# Reading the interface between a minibinder and a DUF559 protein

The binder covers a largely hydrophobic surface of a bacterial DUF559 domain-containing protein. Aliphatic side chains from the target's strands form the floor, while neighbouring helices and loops add aromatic rings, lysines and exposed backbone.

Target sequence: MTELNDSDFHLPYNPALVPRAKELRKSMTHAERKIWHGYLRTFKFRVLRQRPIDHFIVDFYCSSLKLVIEIDGDSHFTDEGQAHDEERTQRLESYGLSIVRFTNQQVLQEF

Starting minibinder, 63 residues: QSQPAVFAAMIIATLFRRAERYVERPAPNAEEYFRSLSELVKDDPELQRRYEKILRRVREKLQ

In silico complex, binder last:
């Protein structure tokens, strides 16, 4: 990594993820679209969609609150998915971030 | 009432958990975080009271 100024947010990321993040913003799931348009787009603080952090792309990020919001499918609540989520959470927390996760059903049933 | 109340509640719970971690591990950037949290909860008297209790504890640890 040759760009020193990218560390001014203290959130390093792999620049190779930027094209994938752009693609994900264009192809959000139904649940992601509902929470974005129904709540997060007009949230009191700016929320970014599909932001690269480390080797991850997080669904939603609010820098003012150091908050990551993720919408997980049902497979994330299996034993394998929960172990993966723990590892992802620990890595994101090492950057000083807090993570809240919603299931697709939670999002779709709220409206 | 306000929609979506469950999302707001889960987000608020996460943010208060982080605020309480600053009591255990004070950090120089805590005041900026607490300013953002204050703005988010300013219209709810119960949440504002809880916020102020935590903020007082953090400030006591930083002295």
């Amino acid at each position: 990594m040759t760009e020193l100024n990218d560390s001014d947010f203290h959130l390093p990321y792999n620049p190779a993820l930027v094209p994938r993040a752009k693609e994900l913003r264009k192809s959000m799931t139904h649940a992601e679209r509902k929470i974005w348009h129904g709540y997060l787009r007009t949230f009191k603080f700016r929320v970014l969609r599909q932001r690269p952090i480390d080797h991850f792309i997080v669904d939603f990020y609010c820098s003012s609150l150091k908050l990551v919001i993720e919408i997980d499918g049902d497979s994330h609540f299996t034993d394998e998915g929960q172990a993966h989520d723990e590892e992802r959470t620990q890595r994101l927390e090492s950057y000083g971030l807090s993570i809240v996760r919603f299931t697709n059903q939670q999002v779709l049933q709220e409206f | 009432q306000s929609q979506p109340a469950v999302f707001a509640a889960m987000i608020i719970a996460t943010l208060f958990r982080r605020a309480e971690r600053y009591v255990e591990r004070p950090a120089p950037n805590a005041e900026e975080y607490f300013r953002s949290l204050s703005e988010l909860v300013k219209d709810d008297p119960e949440l504002q009271r809880r916020y102020e209790k935590i903020l007082r504890r953090v400030r006591e640890k930083l002295q």

Binder helix 1 sets F7 among target I35, Y39 and F102, and L15 against target L65 and L67. Helix 2 brings Y33, S36 and L40 to the patch around target F45 and L65.

Nothing here has been measured: the structures and outcomes are all computed predictions. Each trial mutates the working design, meaning the best so far, and is compared with it.

## Trial 1: A8Y/S36I

In the A8Y/S36I variant, predicted recognition of the target is poorer. On helix 2, S36 hydrogen-bonds to the backbone of target S64 and rests against F45; isoleucine gives these up to lean on L65 and K66. On helix 1, Y8 reaches target Y39 and F43, but the binder shifts and its L15 leaves target L65 and L67. Either larger side chain could be responsible, and neither is kept.

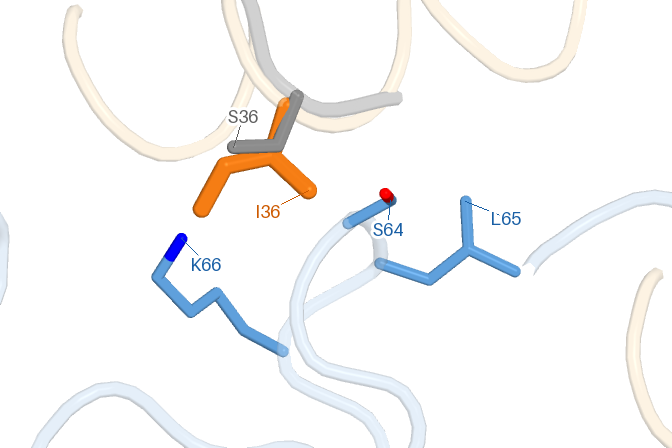
S36I near target S64, L65 and K66 (blue), with the old side chain gray, the new one orange and the old binder laid onto the new pose. Here and below, any dashes link polar atoms that lie close in one sampled model; the text goes by what most predictions agree on, which may be fewer bonds.

## Trial 2: R21N/S36V

Swapped into the working design, R21N/S36V impairs predicted binding. R21 only grazes target E93, and asparagine finds no lasting partner. V36 lies against target F45, S64 and L65 but lacks the hydroxyl to bond to the S64 backbone. Since R21 contributes so little contact, the lost hydrogen bond is the likelier cause.

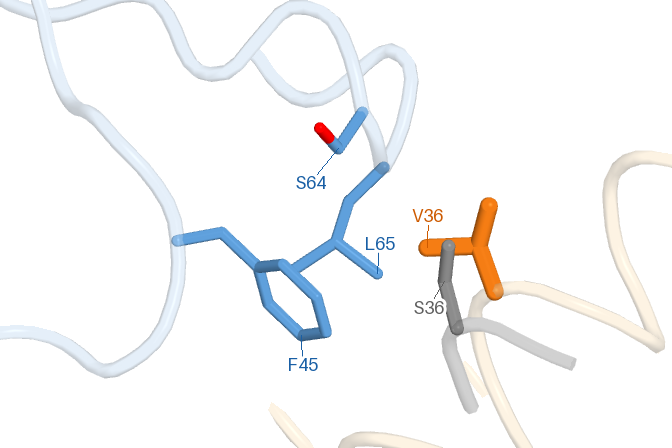
S36V with target F45, S64 and L65.

## Trial 3: V6R/L15I

With V6R/L15I, modelled binding is essentially unaffected. Both sites are on helix 1. Isoleucine meets target L65 and L67 as leucine does, suggesting that this patch accepts either shape. R6 exchanges valine's packing against target E110 for a hydrogen bond from its own backbone. The working design stays as it is.

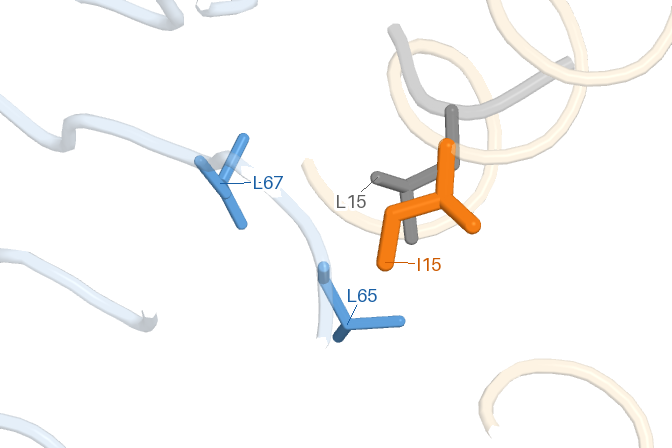
L15I beside target L65 and L67.

## Trial 4: Q3N/M10N

The Q3N/M10N binder is predicted to hold the target about as well as the working design. Near the start of helix 1, N3 settles against target F111. M10 spans target V100 and F102, whereas the shorter, polar asparagine reaches only F102. Methionine's full reach seems dispensable, unless N3 compensates. Neither mutation is retained.

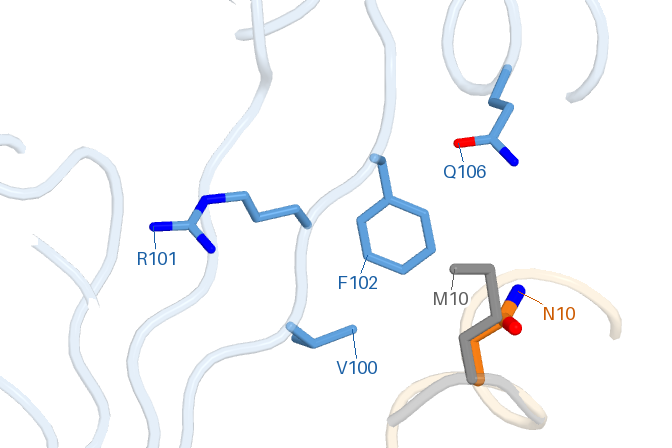
M10N with target V100, R101, F102 and Q106.

## Trial 5: L15K/E39Q

In the L15K/E39Q variant, computed recognition is far poorer. K15 hydrogen-bonds to the backbone of target L65 but abandons leucine's packing against L65 and L67. On helix 2, Q39 keeps target F45 and loses K44, and the binder moves. A charge on a hydrophobic patch is probably costly, though losing K44 may matter too.

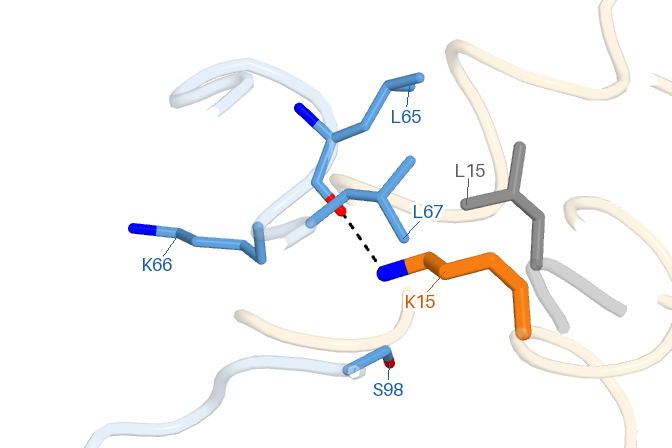
L15K with target L65, K66, L67 and S98.

## Trial 6: A5L/V6E

Introducing A5L/V6E leaves predicted binding about the same. Position 5, early in helix 1, only brushes target E110 as either alanine or leucine. E6 gives up valine's packing and puts a negative charge near that same glutamate. The apparent tolerance suggests an exposed edge where water screens the repulsion. The starting design remains in place.

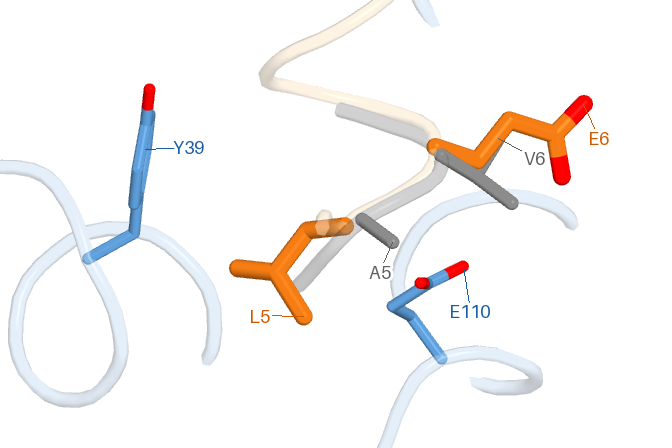
A5L/V6E near target Y39 and E110.

## Trial 7: R18H/Y33H

With R18H/Y33H, modelled binding suffers. From helix 1, R18 lies along target K66 and hydrogen-bonds to S98 and the G96 backbone; histidine retains only S98. On helix 2, H33 loses tyrosine's contact with target L65. Both replacements are shorter, so lost reach at either site could explain the decline, despite new contacts elsewhere.

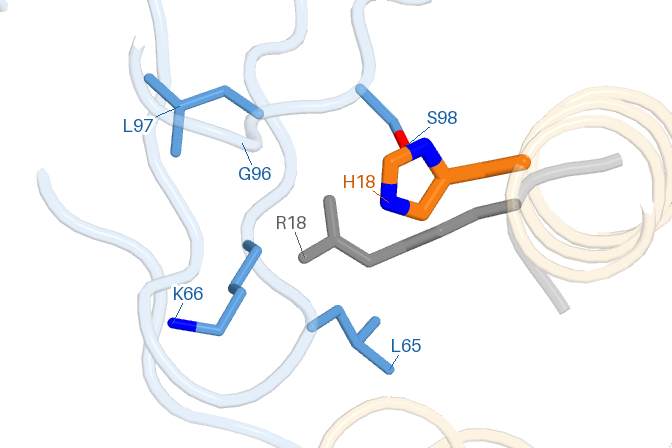
R18H with target K66, G96 and S98.

## Trial 8: T14Q/S36V

The T14Q/S36V binder is expected to bind far more loosely. T14, midway along helix 1, just skims the target's strands; glutamine extends to V100, F102 and the R101 backbone. V36 again lacks the bond to target S64, the binder shifts, and its L15 loses target L67. The drop exceeds that in trial 2, hinting that Q14 makes its new contacts at the expense of the overall fit.

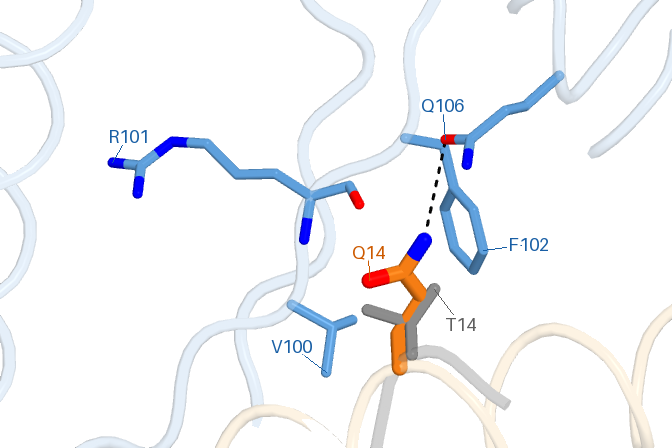
T14Q near target V100, R101 and F102, with the old binder laid onto the new pose.

## Trial 9: I11Y/T14I

In the I11Y/T14I variant, predicted recognition is far poorer. Binder I11 and T14 both hover over the floor around target L67 and V100. The variant cannot be placed reliably, so there are no new contacts to interpret. Extra bulk beneath helix 1 might prevent it from seating, but that is conjecture.

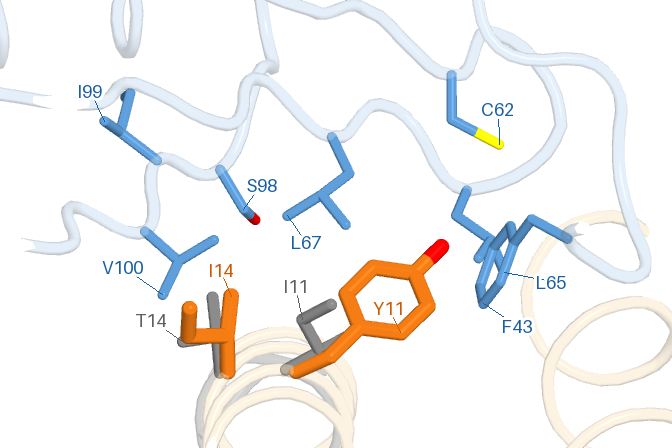
I11Y/T14I laid onto the earlier design's pose, near target F43, L67, S98 and V100.

## Trial 10: F7Y/K42Y

Swapped into the working design, F7Y/K42Y boosts predicted binding. Y7 keeps an aromatic ring among target I35, Y39, F102 and V107 and adds a hydrogen bond to the V107 backbone, presumably through its hydroxyl. On helix 2, Y42 makes no persistent contact, but the mutation removes a positive charge beside target K44. Either effect could help, and both mutations are carried forward.

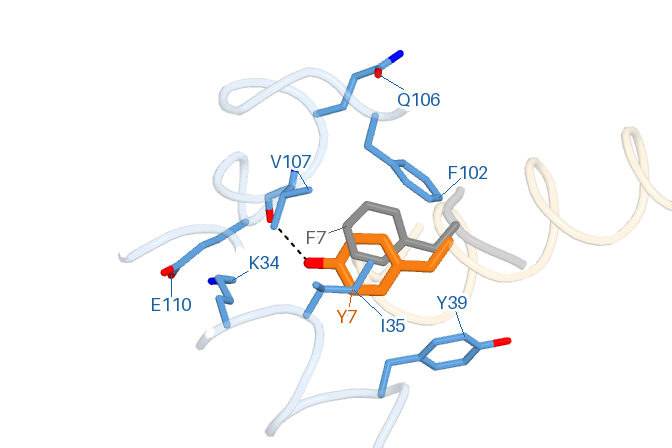
F7Y among target I35, Y39, F102 and V107.

## Trial 11: N29I/L40A

With N29I/L40A, both on helix 2, computed binding suffers badly. Binder L40 rests against target F43, whereas alanine scarcely reaches the surface. Position 29 makes only glancing contact before and after. Stripping hydrophobic bulk from position 40 is the more obvious explanation, and helix 1 also loses packing against target Y39, K66 and L67.

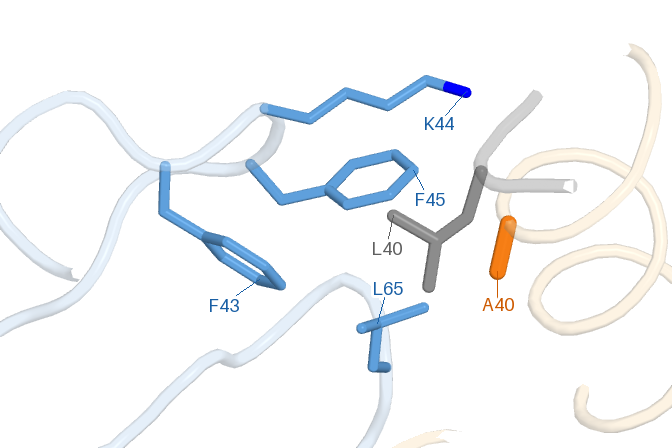
L40A with target F43, K44, F45 and L65.

## Trial 12: M10F/S36E

The M10F/S36E binder is predicted to bind more loosely. F10 covers target V100, F102 and Q106, just as methionine now does. E36 lies against target F45 and S64, but a carboxylate cannot donate a hydrogen bond as serine can. As with isoleucine and valine, the decline accompanies loss of the S64 backbone bond, although F10 may contribute.

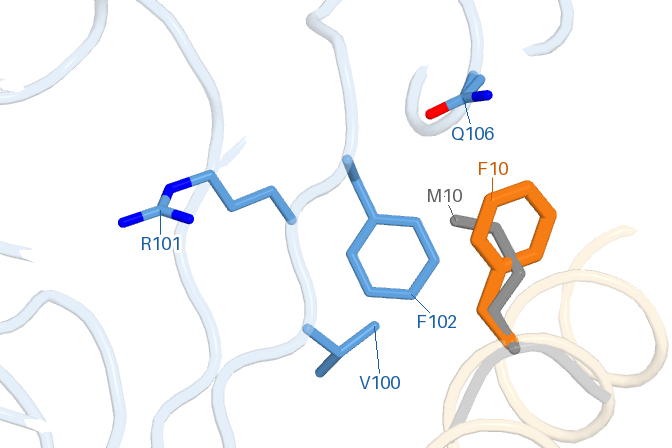
M10F beside target V100, F102 and Q106.

## Trial 13: N29D/E32K

In the N29D/E32K variant, predicted recognition improves. N29 only brushes target N5 and D6, while aspartate forms a salt bridge with target K66. Position 32, a turn along helix 2, has no stable target partner with either charge. The salt bridge is the natural explanation, though an indirect effect of K32 is possible. Both mutations join the working design.

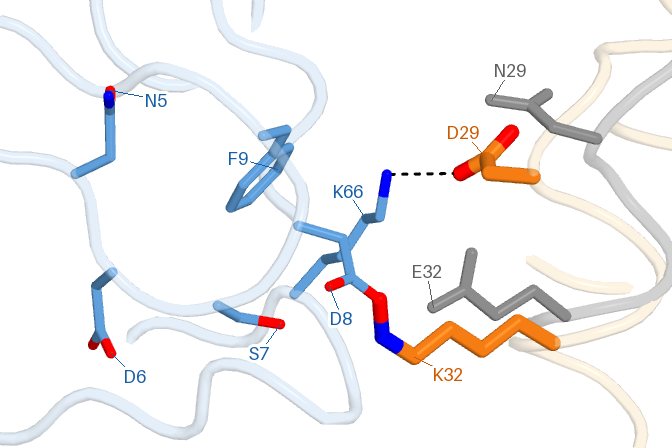
N29D/E32K with target N5, D6 and K66.

## Trial 14: I11V/L37K

Introducing I11V/L37K severely impairs modelled binding. In the working design, I11 touches target Y39 and I69, and L37 on helix 2 sits at the fringe of target L65. No dependable arrangement emerges for the variant, so contacts cannot settle the cause. Valine may underfill the floor, or lysine may disturb the binder's own hydrophobic packing.

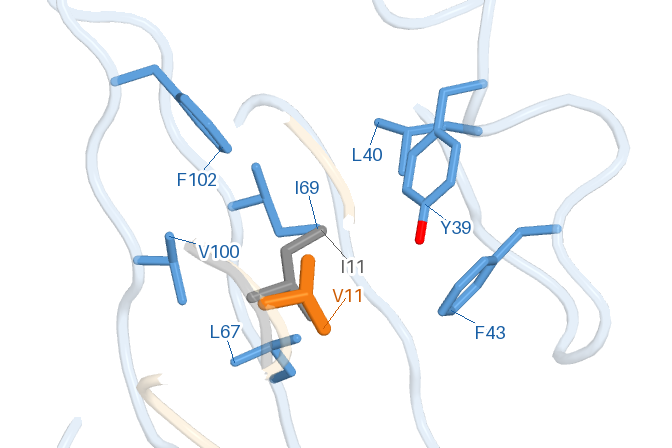
I11V with target Y39, L67, I69 and F102.

## Trial 15: A8M/L40Y

With A8M/L40Y, predicted binding suffers greatly. Binder L40 nestles among target F43, K44, F45 and L65; tyrosine keeps only F45 and L65. M8, though larger than alanine, makes less contact with target Y39, and binder Y7 loses its bond to target V107. Added bulk at either site may push the helices out of position.

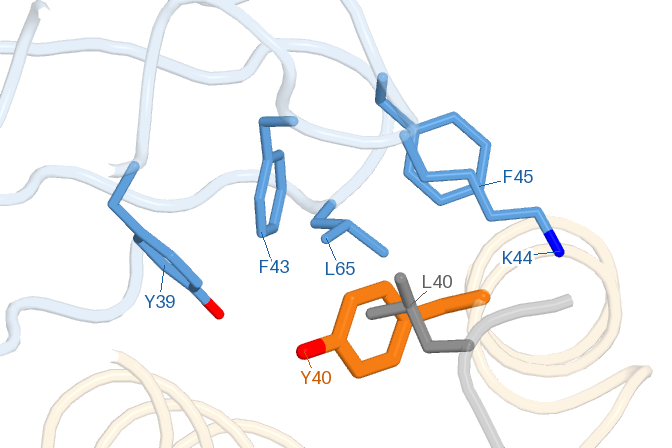
L40Y with target F43, K44, F45 and L65.

## Trial 16: Y33W/L40I

The Y33W/L40I binder is predicted to bind more tightly. W33 preserves the packing against target L65 and adds a hydrogen bond to its backbone, a role that suits the indole NH. I40 retains leucine's partners, target F43, K44, F45 and L65, while neighbouring binder E39 gains a salt bridge to K44. Either mutation may seat helix 2 better, and both are carried forward.

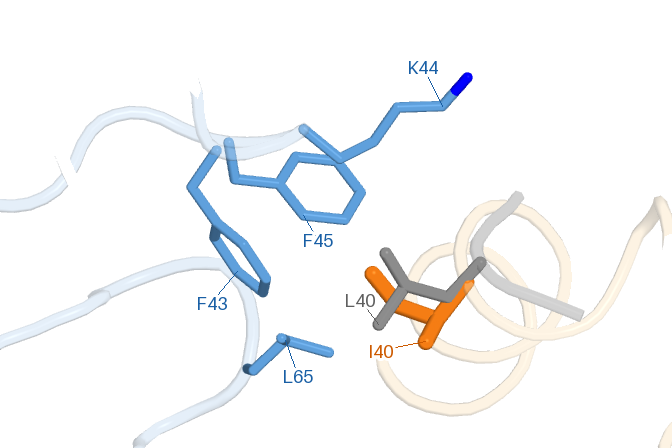
L40I among target F43, K44, F45 and L65.

## Trial 17: M10P/T14V

In the M10P/T14V variant, computed recognition roughly equals that of the working design. V14 is close to threonine in shape and keeps its contact with target V100. P10 retains target F102 but loses V100 and Q106, perhaps offset by binder I11 settling against target I69 and F102. Proline usually strains a helix, so this tolerance deserves caution. The pair is not adopted.

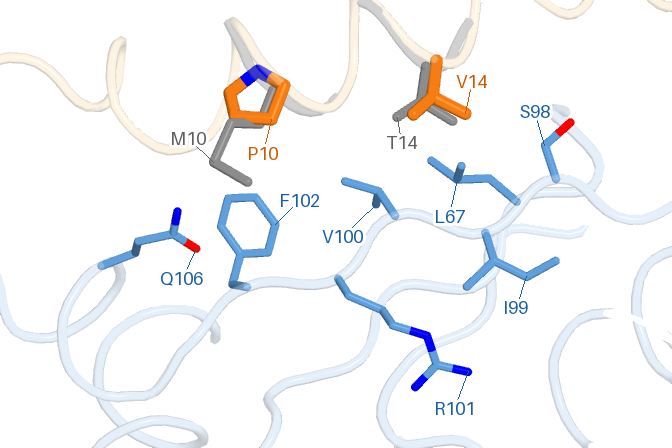
M10P/T14V with target V100, F102 and Q106.

## Trial 18: I11F/L15I

Swapped into the working design, I11F/L15I sharply impairs predicted binding. F11 presses against target Y39, L40, F43, L67, I69, V100 and F102, a pocket that isoleucine only skims. Meanwhile binder I15 loses most of leucine's packing, and binder I40 leaves target L65. Since L15I is tolerated in trial 3, albeit in an earlier design, the ring is the likelier culprit, perhaps propping the binder away from its other contacts.

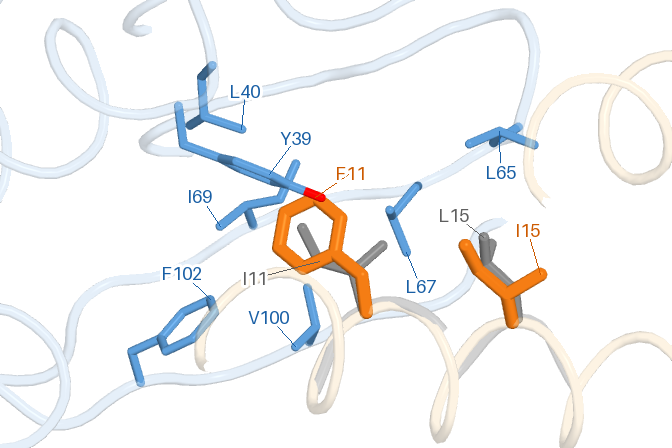
I11F/L15I with target Y39, L65, L67, I69 and F102.

## The resulting design

The best design is that of trial 16, carrying F7Y/N29D/E32K/Y33W/L40I/K42Y. Its predicted binding is far better than that of the starting design, and its interface is modelled with confidence.

Final sequence: QSQPAVYAAMIIATLFRRAERYVERPAPDAEKWFRSLSEIVYDDPELQRRYEKILRRVREKLQ

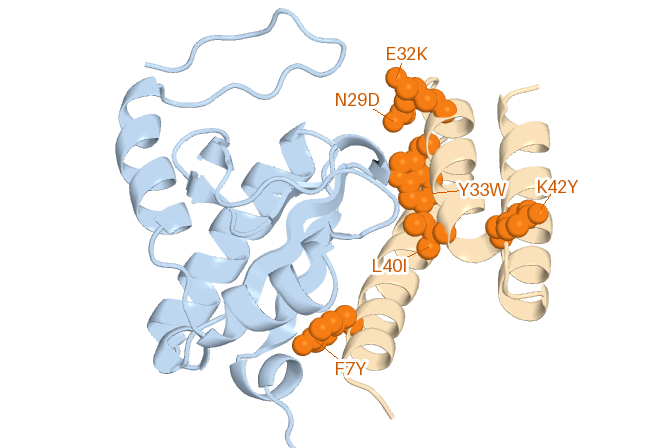
The whole final complex, with the target pale blue, the binder pale orange and side chains that differ from the start as orange spheres.

## What this target wants from a binder

The predictions favor closely fitted hydrophobic packing bordered by hydrogen bonds to exposed target backbone. Because the mutations come in pairs, individual preferences remain inferences.

On binder helix 1, they favor tyrosine at 7, packing near target Y39 and bonding to V107; leucine or a similar aliphatic residue at 15, over target L65 and L67; and arginine at 18, reaching target G96 and S98. Position 11 does best as isoleucine, with both larger and smaller replacements appearing only in far poorer variants. Alanine suits 8, and threonine or valine suits 14. Positions 3, 5, 6 and 10 are more forgiving.

On helix 2, they favor aspartate at 29 and glutamate at 39, facing target K66 and K44; tryptophan at 33 against target L65; serine at 36 for the target S64 backbone; and isoleucine or leucine at 40 beside target F43 and F45.

The changes to avoid are extra bulk beneath helix 1, lysine at 15 or 37, loss of the hydroxyl at 36, a much smaller or larger residue at 40, and possibly a positive charge at 42. A side chain that gains contacts of its own can still cost the binder its fit elsewhere.